A methionine on a helix of the target, a nucleotidyltransferase, lay among the nonpolar side chains of this site, with charged residues and a loop of histidines and tyrosines nearby. The binder was a nanobody, numbered here sequentially along its chain rather than by an antibody scheme. All structures and binding effects were computed, not measured, and may be mistaken.

Target sequence: MSRTDRHRLGDILAAVEAIDQAEAVAHRHSDDGELPEVVLAAIQFHVFTIGEAVKALSAGVKDRQPGVPWSDIARMRDLIGHHYYKLDAAIVRATLGAPLDQLRTACEALLADDADQSPGTV

Starting nanobody: QLQLVESGGGLVQAGGSMRLSCAASGFIRDSIMGWHRQAPGKQRELVAKILLFVIYYDDSVKGRFTISRDNTKNTVYLQMNSLKVEDTAVYYCAAKTPSGDGWEEYWGQGTQVTVSS

Predicted starting complex, target first:
């Protein structure tokens, strides 16, 4: 894979980590499991950032992880960016957990395979 | 105006399964699609919702119900397994569609689900 693709995968992983940290901080300050509005806004921003990085990834990289909903992730960024409004809190919260874990695992697998004869490496 | 039509409701024994469908008159890819239910004498409550790859379930239905959609058919589904008498309600399809700087909300007429012991 290209150097640019490698950097975009790193950006995704950094955003996933930032979301995990924001959630952990919010849970330390609330016993009822409800996330504050400021935390929901931070999560939404990082979901936007992930979508930007996904839009910049090459098709060859995405095709190596076809179980990831790459086009839907990129579309989520477009909805946030074009309509400039807060997503529903339940939707923002539902990005946590399995969707993020699956994305993290896929990006880590792509980076781990980079030393092996990737077709996108120049 | 988006129109939503539910189907698939009926009578089912406890422990059984049922699939609800919601046919939309327009494109739903960018919409928050959801299922709500209202039992007799109770307020309408959210069951599940979906936007793109993201899915939310109420805790009372997690592991038993599955929301899905087919964007090519403009249809949303609710697969209901391990049904309980407490699941008896009118089930409504709802959509929140992007419009300007907000969301427009649309509702179906509902379909009755009755779970008998």
């Amino acid at each position: 894979m290209s150097r640019t693709d490698r950097h975009r995968l790193g950006d995704i992983l950094a955003a996933v980590e930032a979301i995990d940290q924001a959630e952990a901080v919010a849970h330390r300050h609330s016993d009822d499991g409800e996330l504050p509005e400021v935390v929901l806004a931070a999560i939404q921003f990082h979901v936007f950032t992930i979508g930007e990085a996904v839009k910049a990834l090459s098709a060859g990289v995405k095709d190596r992880q076809p179980g990831v909903p790459w086009s839907d992730i990129a579309r989520m960024r477009d909805l946030i960016g074009h309509h400039y409004y807060k997503l529903d809190a339940a939707i923002v919260r539902a990005t946590l957990g399995a969707p993020l874990d699956q994305l993290r695992t896929a990006c880590e697998a792509l980076l781990a395979d980079d030393a092996d004869q990737s077709p996108g490496t120049v | 105006q988006l129109q939503l039509v539910e189907s698939g409701g009926g009578l089912v024994q406890a422990g059984g399964s049922m699939r609800l469908s919601c046919a939309a008159s327009g494109f739903i890819r960018d919409s928050i699609m959801g299922w709500h239910r209202q039992a007799p004498g109770k307020q309408r409550e959210l069951v599940a919702k979906i936007l793109l790859f993201v899915i939310y379930y109420d805790d009372s239905v997690k592991g038993r119900f599955t929301i899905s959609r087919d964007n090519t058919k403009n249809t949303v589904y609710l697969q209901m397994n391990s049904l309980k008498v407490e699941d008896t309600a009118v089930y409504y399809c709802a959509a929140k569609t992007p419009s300007g700087d907000g969301w427009e909300e649309y509702w179906g007429q509902g379909t009755q689900v009755t779970v008998s012991s």

In the starting model, the binder's CDR2 laid L51, L52 and F53 against that methionine, target M76. From CDR1, R29 and D30 formed salt bridges with target D72 and R75, respectively. Binder K49 and K96 both paired with target D88, while CDR3 reached the target loop running from H83 to L87.

Trial 1 made V54W in CDR2, where the valine had rested against target I91, A94 and T95. Note on V54W: predicted binding fell far below that of the starting design, and the mutation was dropped. The tryptophan kept target I91 and T95 and reached V47, M76 and L87, but it left A94, and binder F53 came away from target P99. The indole was probably too bulky to fit without disturbing its neighbours.

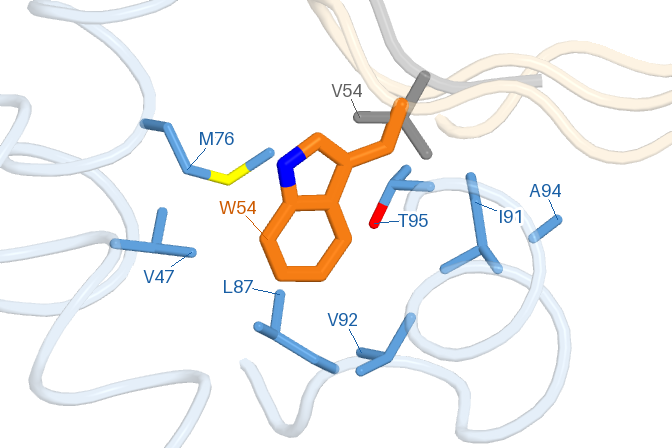
V54W with the old side chain in gray, the new one in orange, and target residues including M76, I91, A94 and T95 in blue. Dashes in these pictures mark polar contacts in a single prediction; the description keeps to bonds found in a majority of the models.

Trial 2 combined F53H in CDR2 with G102F in CDR3. The phenylalanine at 53 had touched target P69, D72, I73, M76 and P99, and the glycine had only grazed target Y85. The modelled interaction gained strength over the starting design, so both mutations were carried forward. H53 kept target P69, D72 and I73 and added a backbone hydrogen bond to D72, while binder L51 picked up target L79. F102 still only grazed the tyrosine. A smaller, more polar ring may have suited the position beside an aspartate, although neither mutation was tested alone.

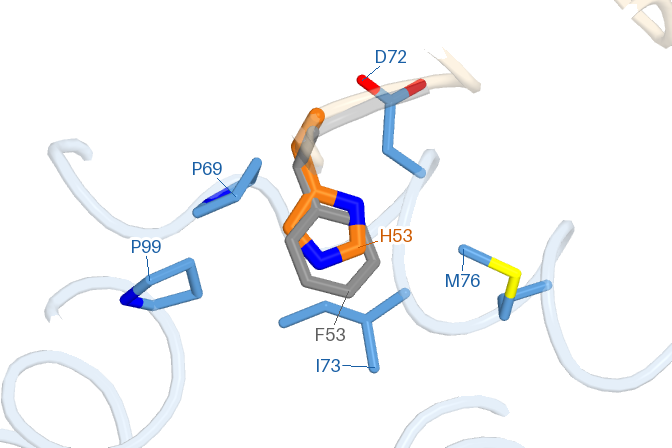
F53H beside target P69, D72, I73, M76 and P99.

Trial 3 paired I32L in CDR1 with P98L in CDR3, replacing residues that had leaned on target I91 and Y85, respectively. Judged against the best design so far, the predicted hold was neither firmer nor looser, and the pair was not kept. L32 touched target D88 as well as I91, L98 moved to target H82, and binder L52 gained target L79. However, the backbone hydrogen bond of binder H53 and the salt bridge of binder K96 disappeared. The gains and losses may have cancelled, or may all have been minor.

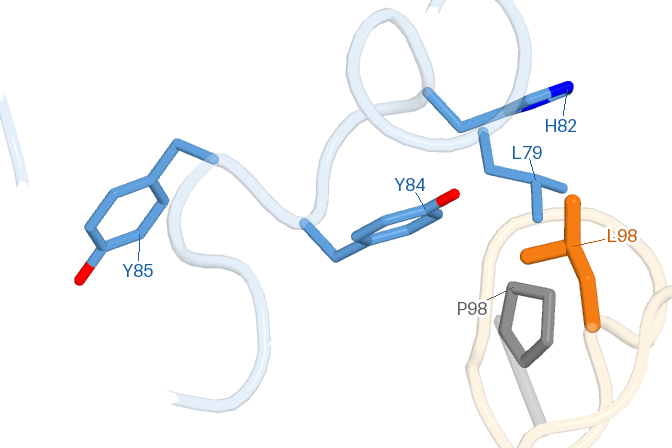
P98L with target L79, H82, Y84 and Y85.

Trial 4 introduced L52M and D101R. The CDR2 leucine had lain along target D72, R75 and M76, and the CDR3 aspartate against target Y84. In the prediction, the pair rendered the binder less sticky than the best design so far, and it was discarded. M52 kept the leucine's contacts and added target L79, which binder D30 lost, while R101 stayed on target Y84. The flexible methionine might have nudged CDR1 aside, but the charge reversal could equally have been responsible.

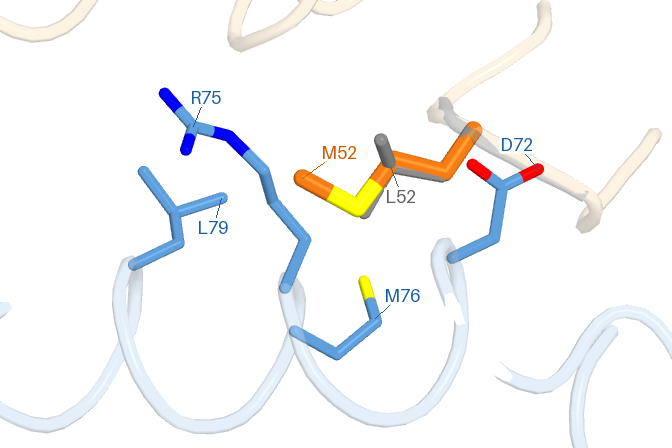
L52M against target D72, R75, M76 and L79.

Trial 5 tested P98F alone, at the proline that sat against target Y85. Note on P98F: computed binding stayed about level with the best design so far, and the proline was retained. The phenylalanine settled on target H83, and binder K96 again lost its salt bridge to target D88. This part of CDR3 seemed to have room for a larger nonpolar side chain without rewarding it.

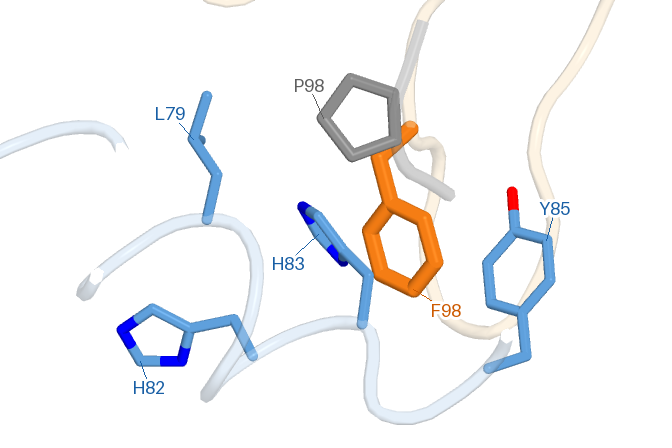
P98F near target L79, H82, H83 and Y85.

Trial 6 made L52W, at the leucine lying across target D72, R75 and M76. The predicted interaction lost a great deal of strength against the best design so far, and the leucine stayed. W52 kept those contacts and reached target L79, but binder D30 and L51 both lost that residue, and D30 also lost its salt bridge to target R75. New contacts from binder I32, H53 and W103 did not compensate. As with methionine, a longer side chain here appeared to take space that its neighbours had been using.

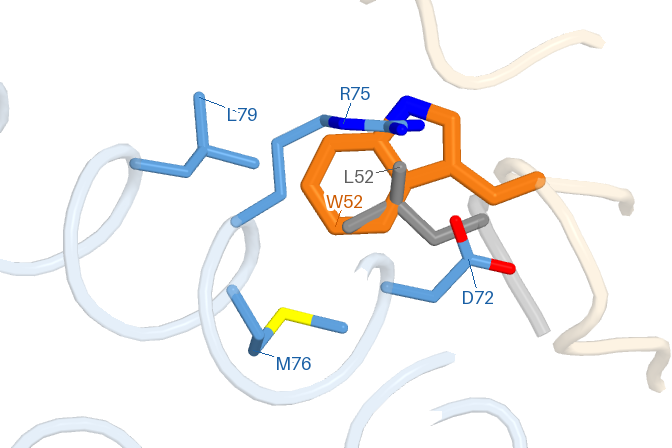
L52W against target D72, R75, M76 and L79.

Trial 7 made V54L, at a valine that by then touched target M76, I91, A94 and T95. Judged against the best design so far, the modelled hold was firmer, and V54L was carried forward. The leucine gave up target I91, kept the others and reached P99. Set beside the tryptophan result, this suggested that the largely nonpolar patch had room for a modest aliphatic extension but not for a broad, rigid ring.

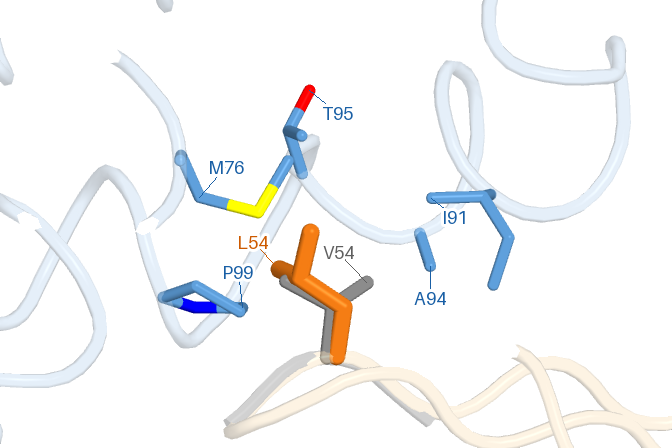
V54L among target M76, I91, A94, T95 and P99.

Trial 8 made L51V in CDR2, where the leucine had nestled among target M76, L79 and I91. The mutation was predicted to render the binder far less sticky than the best design so far, and it was rejected. No reliable bound arrangement emerged, so there were no new contacts to read. Valine, which is shorter and branches closer to the backbone, presumably could not span these nonpolar residues.

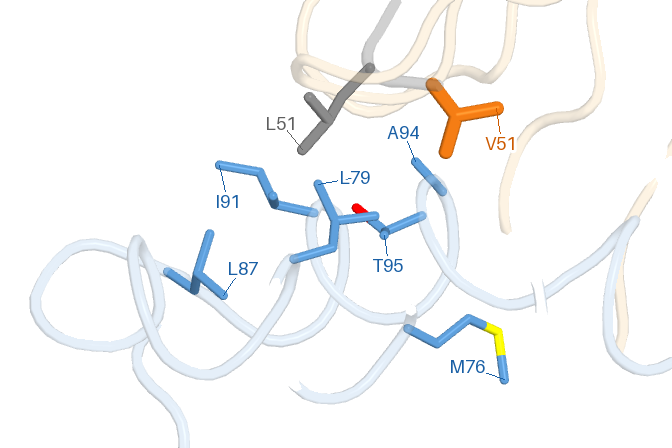
L51V with target M76, L79, L87, I91, A94 and T95.

Trial 9 combined K49Y and H53L in CDR2. The lysine had formed a salt bridge with target D88, and the histidine had touched target P69, D72 and I73, with a backbone hydrogen bond to D72. Note on this pair: expected binding dropped steeply from the best design so far, and neither mutation was kept. The binder could not be placed on the target with confidence. Trading a charge pair for a bulky ring was a plausible cause, but the loss of the histidine could not be separated from it.

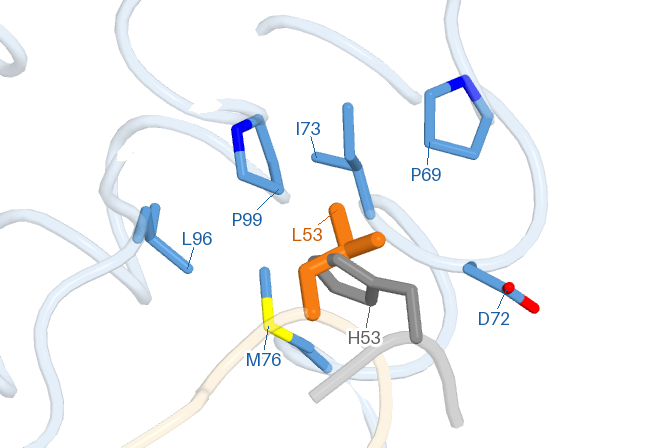
H53L with target residues including P69, D72, I73 and M76.

Trial 10 brought together Y56D in CDR2 and D101Y in CDR3, whose original residues had touched target A90 and Y84, respectively. The computed interaction lost strength against the best design so far, and both were set aside. Each new residue kept its predecessor's partner, so the contacts did not explain the decline. One possibility was the cost of placing a carboxylate against a nonpolar alanine.

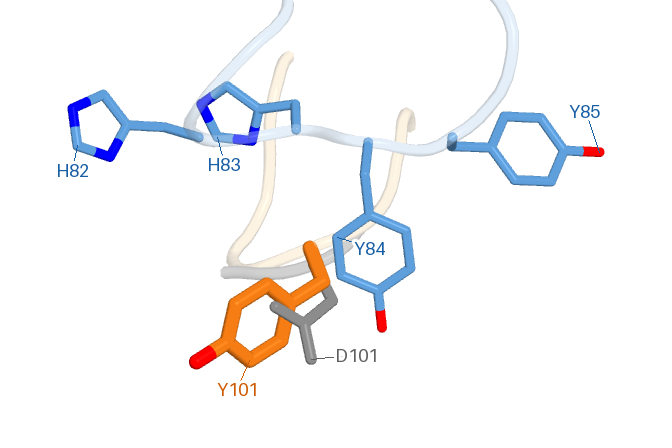
D101Y beside target H82, H83, Y84 and Y85.

Trial 11 made W103V in CDR3, where the tryptophan was then resting on target Y85. Judged against the best design so far, the predicted hold was much the same, and the mutation was not adopted. The valine made no lasting contact with the target. The large ring had apparently contributed little, despite lying at the interface.

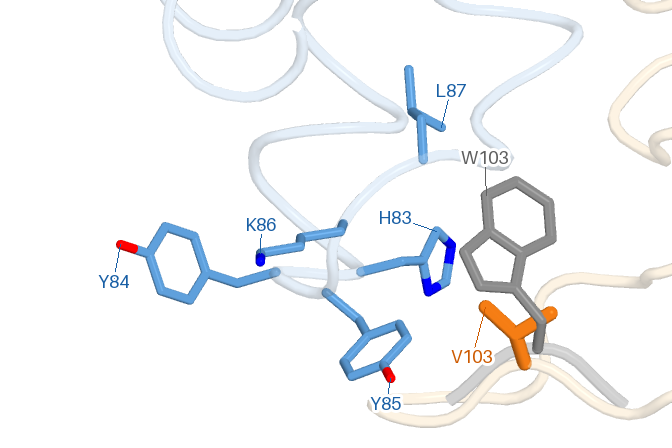
W103V near the target loop from H83 to L87.

Trial 12 made D30N in CDR1, where the aspartate had paired with target R75 and touched L79. In the model, D30N rendered the binder much less sticky than the best design so far, and the aspartate was retained. The asparagine found no stable partner, and the binder shifted on the target. Because the two side chains are almost the same size, the negative charge was most likely what had helped to position the binder.

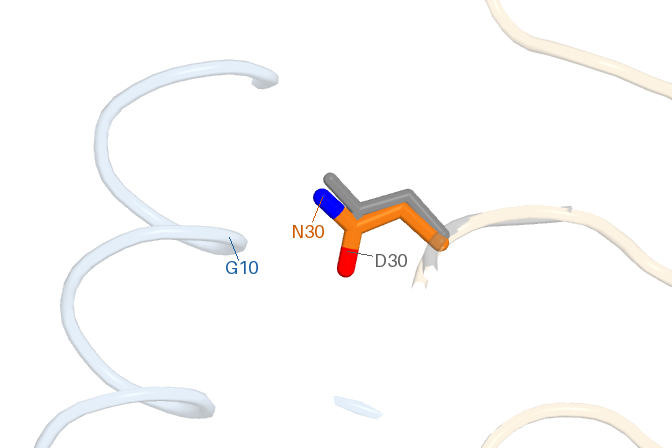
D30N with target G10, showing the old binder superimposed on the new pose.

Trial 13 paired I32Y with I50Y. The CDR1 isoleucine had pressed on target I91, which the CDR2 isoleucine only brushed. Note on this pair: predicted binding stayed put relative to the best design so far, and both isoleucines remained. Y32 kept target I91 and hydrogen-bonded to the backbone of D88, while Y50 stayed marginal. Binder K49 and L54 gained target I91, and binder R69 formed a salt bridge with target D72. Against that, binder H53 lost its backbone hydrogen bond and L54 left target T95, so the changes may simply have balanced.

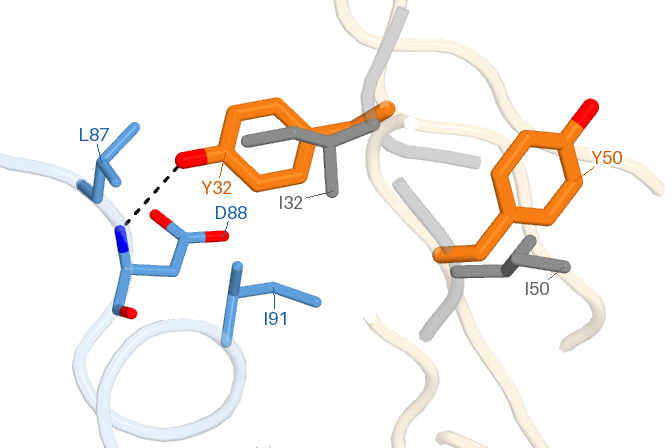
I32Y and I50Y with target L87, D88 and I91.

Trial 14 made L51G, at the leucine that contacted target M76, L79 and I91. The modelled interaction was far weaker than that of the best design so far, and the mutation was dropped. As with valine, no trustworthy placement of the binder was found. Glycine may also have loosened the loop, but the explanation common to both variants was the loss of leucine's nonpolar reach.

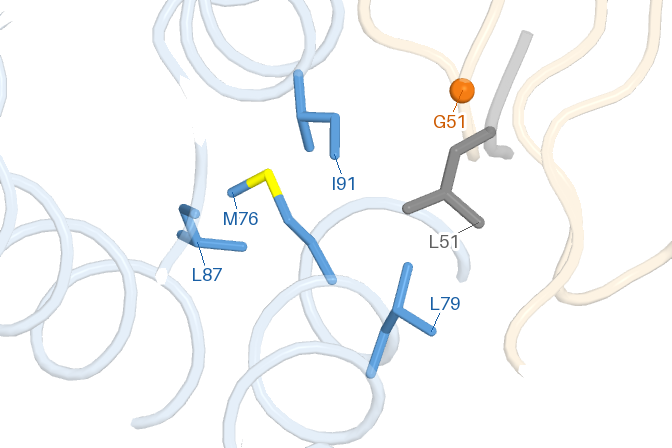
L51G with target M76, L79, L87 and I91.

Trial 15 made K96E in CDR3, reversing the charge of a lysine that had formed a salt bridge with target D88. Judged against the best design so far, the predicted hold was firmer, and K96E was carried forward. The glutamate sat close to the similarly charged D88, which would ordinarily be unfavorable, so the contacts did not account for the gain. Trials 3 and 5, which lost the same bridge without a clear penalty, had also suggested that it was dispensable.

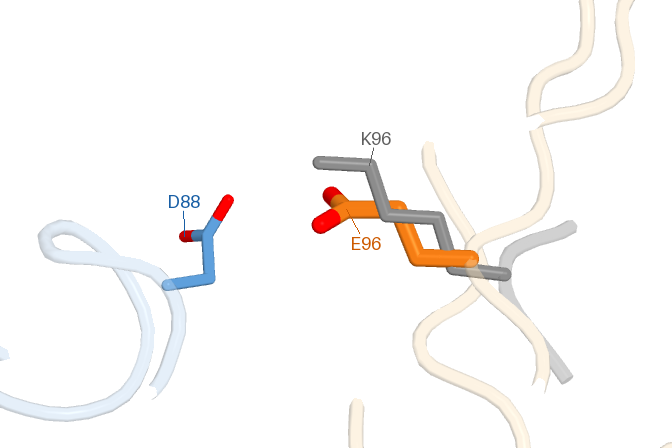
K96E beside target D88.

Trial 16 made P98N, at a proline that now lay against target H83. By the computation, P98N rendered the binder no more or less sticky than the best design so far, and it was not kept. The asparagine stayed on target H83 and added a hydrogen bond to it. That bond may have done little more than replace bonds to water.

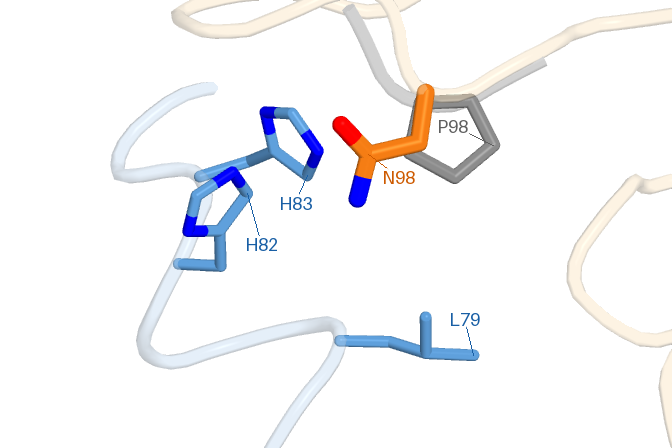
P98N near target L79, H82 and H83.

The best design overall came from trial 15 and carried F53H, V54L, K96E and G102F. It was predicted to bind far better than the starting nanobody, and its interface was modelled with confidence.

Final nanobody: QLQLVESGGGLVQAGGSMRLSCAASGFIRDSIMGWHRQAPGKQRELVAKILLHLIYYDDSVKGRFTISRDNTKNTVYLQMNSLKVEDTAVYYCAAETPSGDFWEEYWGQGTQVTVSS

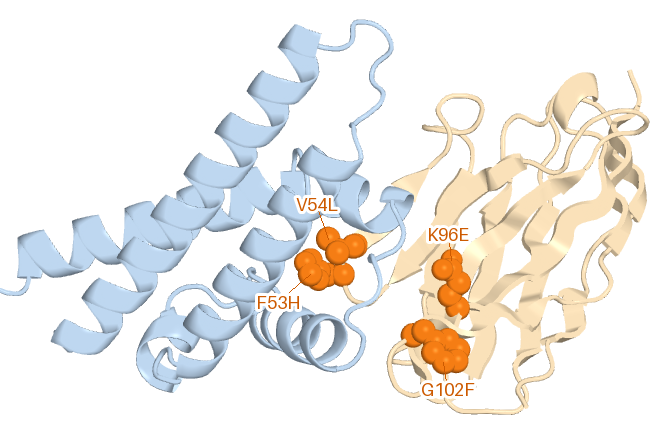
The final complex, with the target in pale blue, the binder in pale orange and the side chains changed from the start as orange spheres.

For this target, the predictions favored a closely fitted, aliphatic CDR2 around target M76. Leucine at binder 51 spanned target M76, L79 and I91, leucine at 52 lay alongside without displacing its neighbours, and leucine at 54 reached target A94, T95 and P99. Beside this core, they favored a negative charge at binder 30, facing target R75. Histidine at binder 53 and phenylalanine at 102 were supported only as a pair, and the case for keeping binder K49, Y56 and D101 also rested on combined mutations. Glutamate was preferred to lysine at binder 96 for reasons that stayed unclear, while positions 32, 50, 98 and 103 tolerated the changes tried without benefit. The changes to avoid, according to the predictions, were shortening binder 51, putting tryptophan at 52 or 54, and neutralizing 30.